Biochemist: What is the target, and where does the binder sit?

Structural biologist: It is an OmpR/PhoB-type domain-containing protein from Streptomycetaceae. The binder, a nanobody, is modelled against several helices and adjoining loops. All structures and outcomes here are computed, not measured.

Biochemist: The target sequence is: MLVFGDLEVDTDGMEVRRAGEQVALTPTEMRLLLEFSSAPGTVLSRDKLLERVWDYGWGGDTRVVDVHVQRLRTKIGQDRIETVRGFGYKLRG

The starting nanobody is: QLQLVESGGGLVQAGGSMRLSCAASRNVTDDVMGWHRQAPGKQRELVAKILEIFPYFADSVKGRFTISRDNTKNTVYLQMNSLKVEDTAVYYCAAFQPGGREYYWGQGTQVTVSS

This is the structural model for those sequences.
């Protein structure tokens, strides 16, 4: 069980709770959250996320990363994932 | 499980066009859908893939091929224009599921480009 403020991530059970309430994530959103949760506070580049979540080669179109980060933010809190302009995204504690 | 069925292959003259279709047995909106090909004596290679609305193409087919999907029909299309003899191959539909990191493959469809 990983805890980031009111967010709880059960990596063994593949379950997510926000303020005690279960949050339904798509398989892609869950994989994206797992990548952030494995390196909390670390800036993950769009290319790294594209590769790790979607098995896309480096240099692919990274716009899909932004779309899914926004979808995830809508479900887990807009302030939970920080944009680090010019570098990528990171999960806040 | 996921089943993928390709259709639309066949014989075409160089300079011609052909459209391949890939029907999926379930909703594939969240999957990375794509096409690979294998020519005689060569390894299977990526041709194109599409993630939501974002396509990616191998350099050898850029500008000649397009890829699209109709999620209401669980179908992915590869439009091949300006075909060359070098495009002759068995074309395979592929799906990658990000959550489980699983790949699924179709049986392949033969495309033969004659000069």
């Amino acid at each position: 069980m990983l805890v980031f403020g009111d967010l709880e991530v059960d990596t063994d059970g593949m379950e997510v709770r926000r303020a005690g309430e279960q949050v339904a994530l798509t398989p892609t959103e869950m994989r994206l959250l797992l990548e952030f949760s494995s390196a909390p506070g670390t800036v993950l580049s769009r290319d790294k996320l594209l590769e790790r979540v979607w098995d896309y080669g480096w240099g692919g179109d990274t716009r899909v990363v932004d779309v899914h980060v926004q979808r995830l933010r809508t479900k887990i809190g807009q302030d939970r994932i920080e944009t680090v302009r010019g570098f990528g995204y990171k999960l806040r504690g | 499980q996921l089943q993928l069925v390709e259709s639309g292959g066949g014989l075409v003259q160089a300079g011609g066009s052909m459209r391949l279709s890939c029907a999926a047995s379930r909703n594939v909106t969240d999957d990375v859908m794509g096409w690979h090909r294998q020519a005689p004596g060569k390894q299977r290679e990526l041709v194109a893939k599409i993630l939501e609305i974002f396509p990616y193409f191998a350099d050898s087919v850029k500008g000649r091929f397009t890829i699209s999907r109709d999620n209401t029909k669980n179908t992915v299309y590869l439009q091949m224009n300006s075909l060359k003899v070098e495009d002759t191959a068995v074309y395979y539909c592929a799906a990658f599921q990000p959550g489980g990191r699983e790949y699924y493959w179709g049986q392949g469809t033969q495309v033969t480009v004659s000069s």

Numbering is sequential along each chain, and each variant is compared with its parent, the best nanobody so far. Is p.Lys49Leu with p.Phe54Met and p.Tyr56Val, all in CDR2, good or bad for binding?

Structural biologist: Lys49 hydrogen-bonds to target Asp55's backbone, Phe54 lies against target Asp61, Arg63 and Val64, and all three contact target Tyr56. The prediction is very bad. No reliable pose emerges; losing a hydrogen bond and two rings may be responsible.

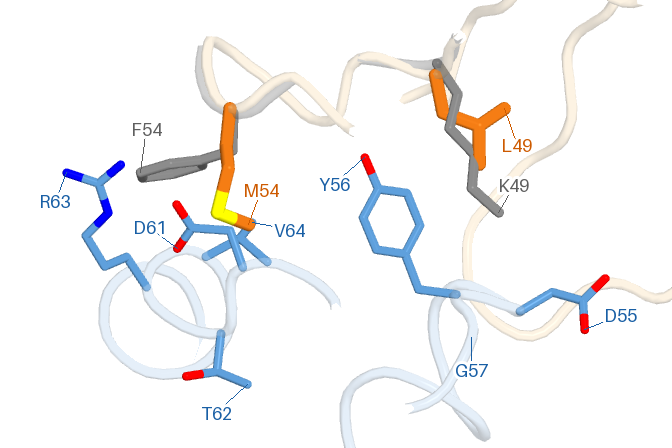
Substitutions p.Phe54Met and p.Lys49Leu overlaid on the parent's pose, with old side chains gray, new ones orange and target residues, including Asp55, Tyr56 and Val64, blue. Only one of the repeated predictions is pictured each time, with dashes for its possible hydrogen bonds; the text goes by what most predictions agree on, which may be fewer bonds.

Biochemist: Is p.Glu52Asp with p.Tyr56Thr and p.Tyr103Arg harmful?

Structural biologist: Glu52 bonds to target His68 and Arg71, binder Tyr56 touches target Tyr56 and Gly60, and Tyr103 hydrogen-bonds to target Asp55. Yes, likely harmful. Thr56 and Arg103 make polar contacts, but Asp52 loses both partners, probably because it is shorter.

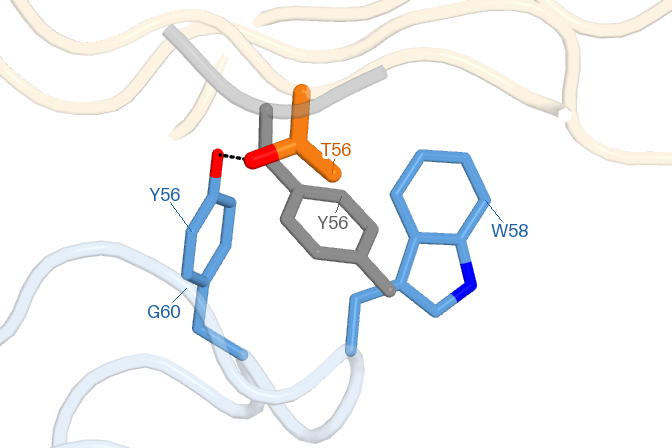
Substitution p.Tyr56Thr near target Tyr56, Trp58 and Gly60.

Biochemist: Does p.Leu51Met with p.Pro98Phe and p.Arg101Trp gain binding?

Structural biologist: Leu51 nestles against target Trp54, Tyr56 and Val64. In CDR3, Pro98 meets target Thr28 and Val53, and Arg101 meets target Arg31 and Arg52. No, predicted binding falls sharply. The pose is uncertain; two added aromatics may crowd the interface.

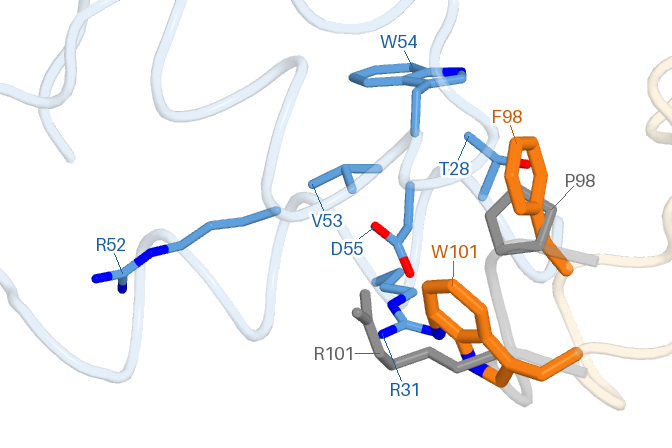
Substitutions p.Pro98Phe and p.Arg101Trp near target Thr28 and Arg31.

Biochemist: Which way does p.Tyr56Asn shift affinity?

Structural biologist: The old ring rests against target Tyr56 and Gly60. Affinity likely rises, making this the parent. Asn56 hydrogen-bonds through its backbone to target Tyr56 and, with framework Leu46, now touches target Trp58. A smaller residue may let that loop settle closer.

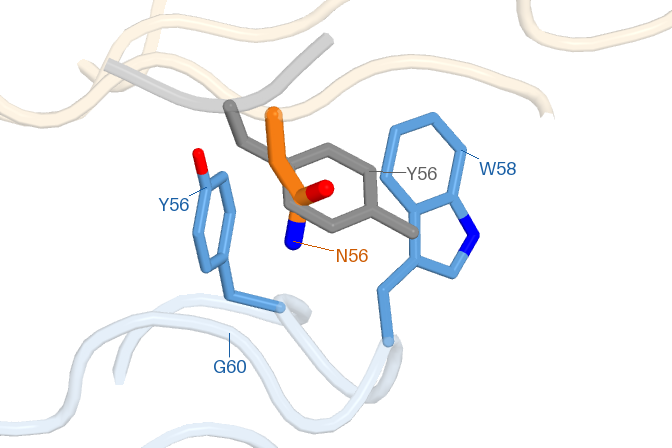
Substitution p.Tyr56Asn near target Tyr56 and Trp58.

Biochemist: How would you classify p.Asn56Asp with p.Ala58Gly?

Structural biologist: Asn56 contacts target Tyr56 and Trp58; Ala58 grazes the latter. Strongly affinity-reducing, by prediction. Asp56 retains only target Trp58, which Gly58 and Leu46 lose. Added charge or flexibility could unsettle this aromatic patch.

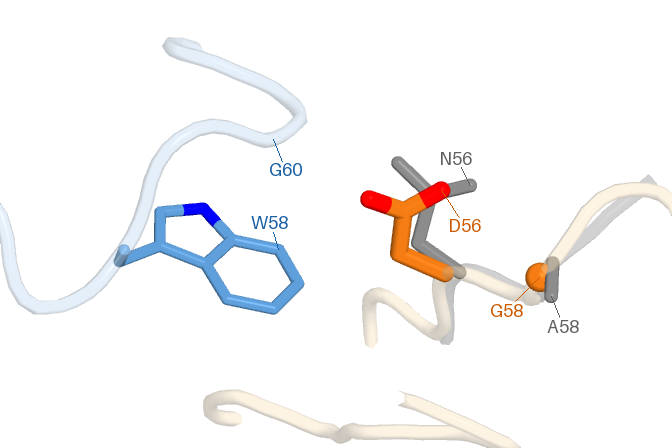
Substitutions p.Asn56Asp and p.Ala58Gly near target Trp58, with the parent overlaid on the variant's pose.

Biochemist: Good or bad: p.Leu51Ser with p.Phe96Trp?

Structural biologist: Both original residues press against target Trp54. Very bad for predicted binding, with no dependable pose. Serine presumably sacrifices hydrophobic contact, while tryptophan may be too large.

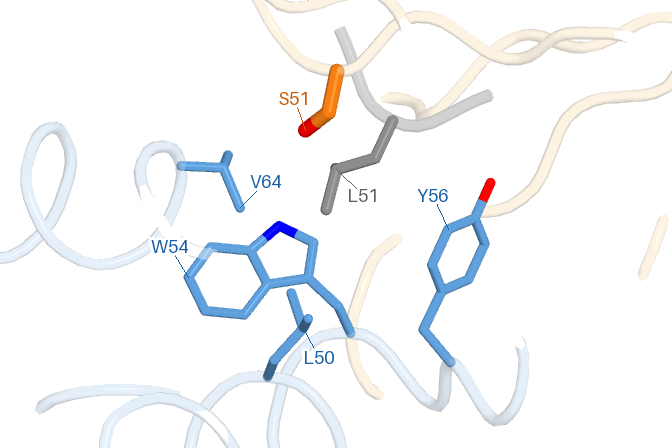
Substitution p.Leu51Ser near target Trp54, Tyr56 and Val64.

Biochemist: Would p.Lys49Leu, p.Pro55Tyr and p.Asn56Trp together hurt binding?

Structural biologist: All three positions touch target Tyr56, Pro55 only lightly. Yes, likely severely. The nanobody cannot be placed reliably; extra bulk or losing lysine's hydrogen bond could explain it.

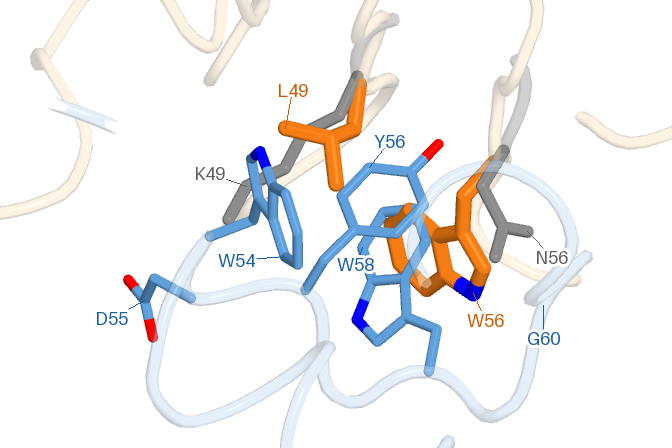
Substitutions p.Asn56Trp and p.Lys49Leu on the parent's pose, near target Asp55, Tyr56 and Trp58.

Biochemist: Is p.Phe57Leu with p.Phe96Leu and p.Gly99Trp a gain-of-binding variant?

Structural biologist: Phe57 brushes target Trp58, Phe96 covers target Trp54 and Asp55, and Gly99's backbone bonds to target Arg31. No, a large loss is expected. Without a trustworthy pose, the cause stays unclear.

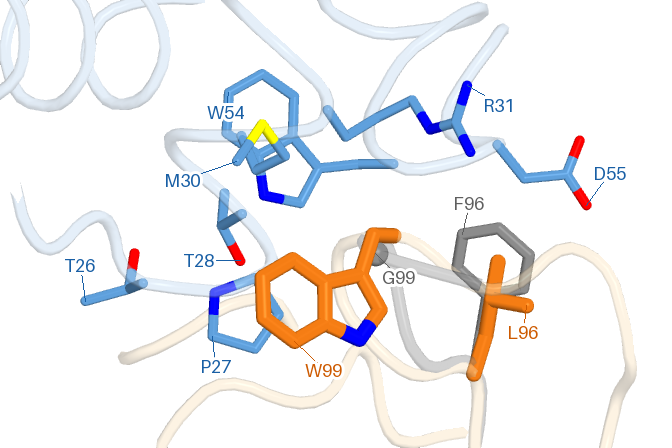
Substitutions p.Gly99Trp and p.Phe96Leu on the parent's pose, near target Arg31 and Trp54.

Biochemist: Where does affinity go with p.Phe57Tyr and p.Gly99Leu?

Structural biologist: Phe57 skims target Trp58, and Gly99 offers target Arg31 only backbone. Affinity is likely about unchanged, so the parent stays. Leu99 reaches target Met14, Pro27 and Met30, but Tyr57 loses target Trp58 and Glu52 loses target Val64, perhaps offsetting that.

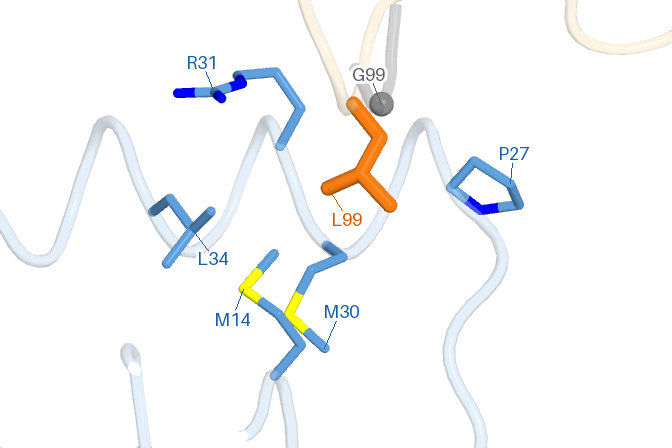
Substitution p.Gly99Leu near target Met14, Pro27 and Met30.

Biochemist: Classify p.Leu51Ile with p.Gly99Leu.

Structural biologist: Leu51 touches target Trp54, Tyr56 and Val64; Gly99 bonds to target Arg31. It is predicted to enhance affinity, and both substitutions carry forward. Ile51 keeps target Trp54 and Val64, Leu99 again covers the methionine patch, and CDR1's Asp30 engages target Pro27 and Thr28. Better hydrophobic fit is plausible, though neither substitution is isolated.

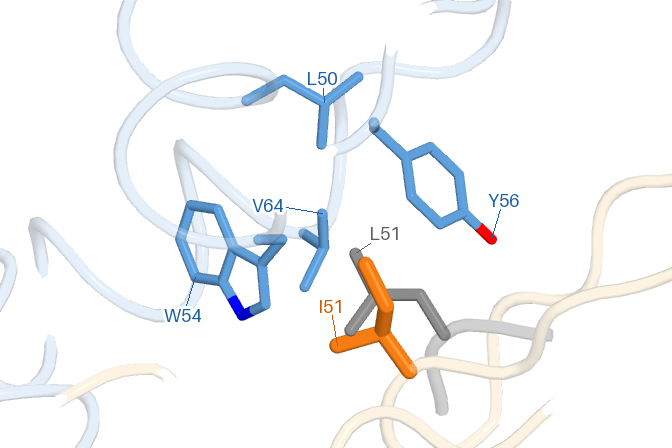
Substitution p.Leu51Ile near target Trp54 and Val64.

Biochemist: Is p.Lys49His with p.Arg101Asp good or bad?

Structural biologist: Lys49 bonds to target Asp55's backbone, while Arg101 here pairs with its charge. Very bad, the prediction says. Asp101 forms a salt bridge with target Arg31, but both links to target Asp55 vanish, as does Leu99's backbone bond, probably outweighing it.

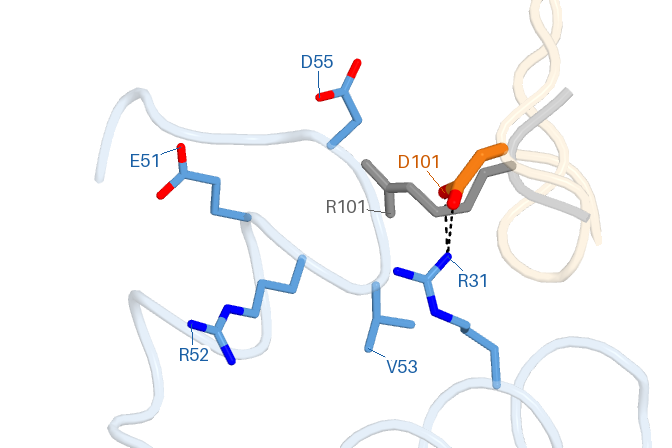
Substitution p.Arg101Asp near target Arg31 and Asp55.

Biochemist: Is combining p.Phe54Met, p.Gln97Glu and p.Pro98Thr harmful?

Structural biologist: Phe54 touches target Arg63, Val64 and Val67, Gln97 has no stable partner, and Pro98 meets target Thr28, Arg31 and Val53. No, likely beneficial, and this becomes the parent. Met54 keeps target Val64, Glu97 grazes target Pro27, and Thr98 hydrogen-bonds to target Thr28. Its hydroxyl may help, but the contributions cannot be separated.

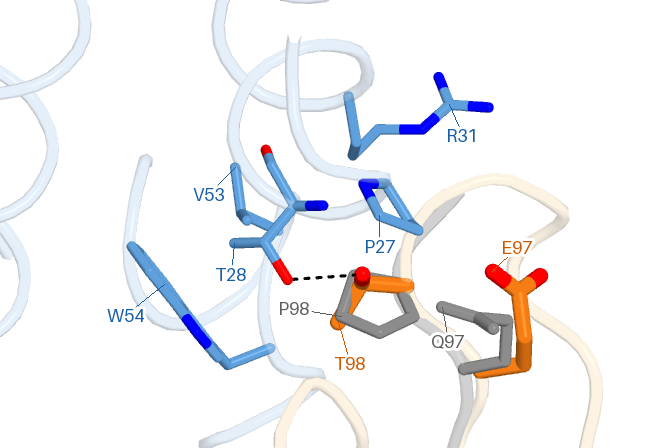
Substitutions p.Pro98Thr and p.Gln97Glu near target Pro27 and Thr28.

Biochemist: Do p.Asp30Ser, p.Phe57Asn and p.Glu97Asp together gain binding?

Structural biologist: Asp30 hydrogen-bonds to target Thr28; Phe57 and Glu97 brush target Trp58 and Pro27, respectively. No, predicted binding weakens. Ser30 keeps the backbone bond but lacks aspartate's side-chain bonds, a plausible cause. Asp97 also loses contact.

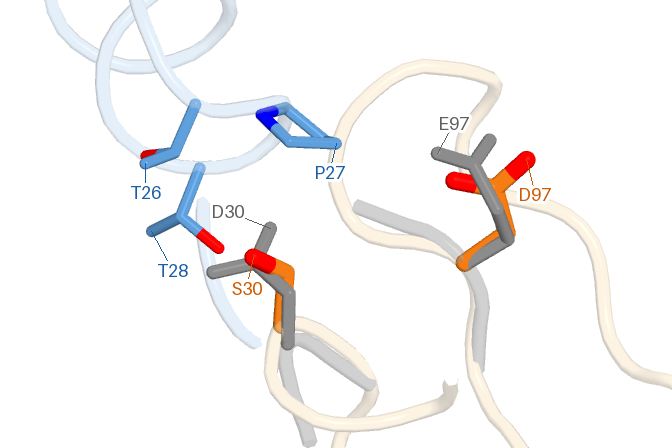
Substitutions p.Asp30Ser and p.Glu97Asp near target Pro27 and Thr28.

Biochemist: Predict the direction for p.Phe57Tyr with p.Arg101Gly.

Structural biologist: Phe57 grazes target Trp58, and Arg101 now lies along target Arg31. Downward; affinity likely drops. Gly101 scarcely reaches that arginine, Leu99 loses its backbone bond there, and Tyr57 and Ala58 leave target Trp58. Glycine may loosen CDR3.

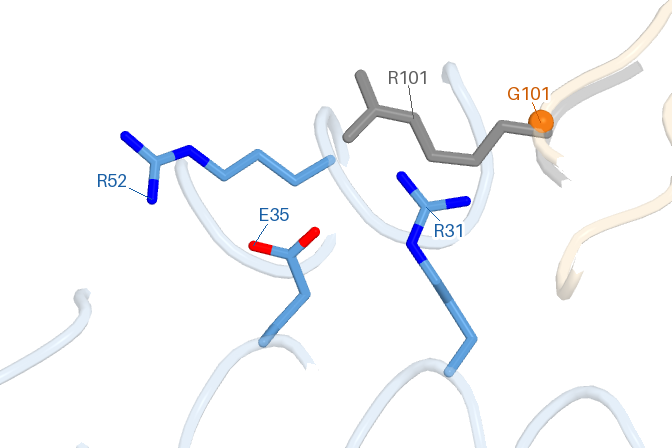
Substitution p.Arg101Gly near target Arg31, Glu35 and Arg52.

Biochemist: How does p.Arg101Tyr alone classify?

Structural biologist: Arg101's partner is again target Arg31. Strongly affinity-reducing in the prediction, with no convincing pose. A rigid, neutral ring apparently cannot replace arginine's flexible reach or charge.

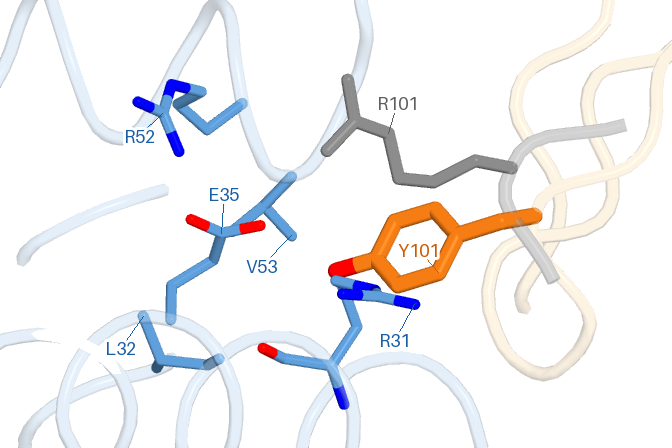
Substitution p.Arg101Tyr on the parent's pose, near target Arg31 and Glu35.

Biochemist: Good or bad: p.Asn56Thr, p.Arg101Ala and p.Tyr103Arg together?

Structural biologist: Asn56 contacts target Tyr56 and Trp58, Arg101 target Arg31, and Tyr103 target Asp55. Very bad for expected binding. Thr56 preserves its contacts and Arg103 forms a salt bridge with target Asp55, but Ala101 hardly reaches its partner and Asp30 loses its side-chain bonds to target Thr28. Shortening residue 101 may contribute.

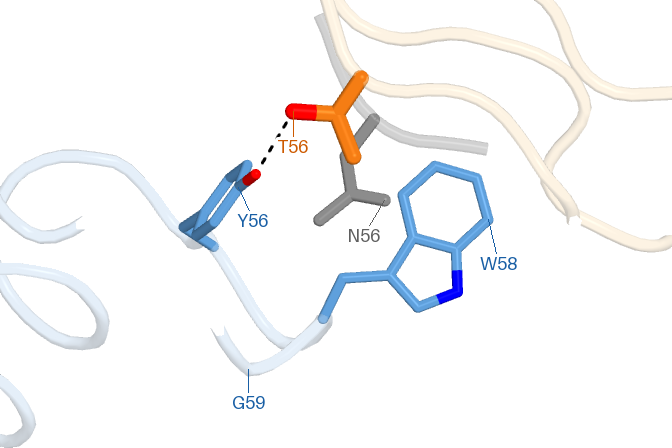
Substitution p.Asn56Thr near target Tyr56 and Trp58.

Biochemist: Which design is best overall?

Structural biologist: The one carrying p.Leu51Ile, p.Phe54Met, p.Tyr56Asn, p.Gln97Glu, p.Pro98Thr and p.Gly99Leu. It has a confidently modelled interface and is predicted to bind far better than the start: QLQLVESGGGLVQAGGSMRLSCAASRNVTDDVMGWHRQAPGKQRELVAKIIEIMPNFADSVKGRFTISRDNTKNTVYLQMNSLKVEDTAVYYCAAFETLGREYYWGQGTQVTVSS

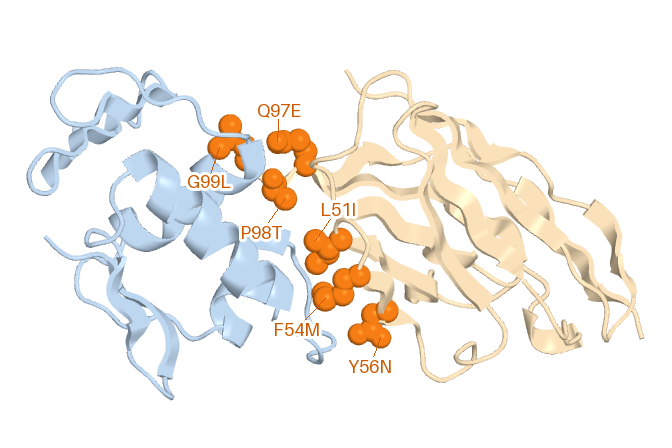
The final complex, with the target pale blue, the nanobody pale orange and its substituted side chains as orange spheres.

Biochemist: What does this target want from a binder?

Structural biologist: The predictions favor hydrophobic side chains at the center: Ile51 and Phe96 against target Trp54, with Met54 beside target Val64. On one flank, Leu99 covers target Met14, Pro27 and Met30; on the other, compact, neutral Asn56 suits target Tyr56 and Trp58.

They also favor polar groups with enough reach: Asp30 and Thr98 for target Thr28, Lys49 and Tyr103 for target Asp55, and Glu52 for target His68 and Arg71. Arginine is preferred at binder position 101, where tyrosine is the clearest thing to avoid. Less certainly, since these substitutions come in combinations, the predictions disfavor replacing Lys49, shortening Glu52, serine at 51, aspartate at 56, and added aromatic bulk in CDR3.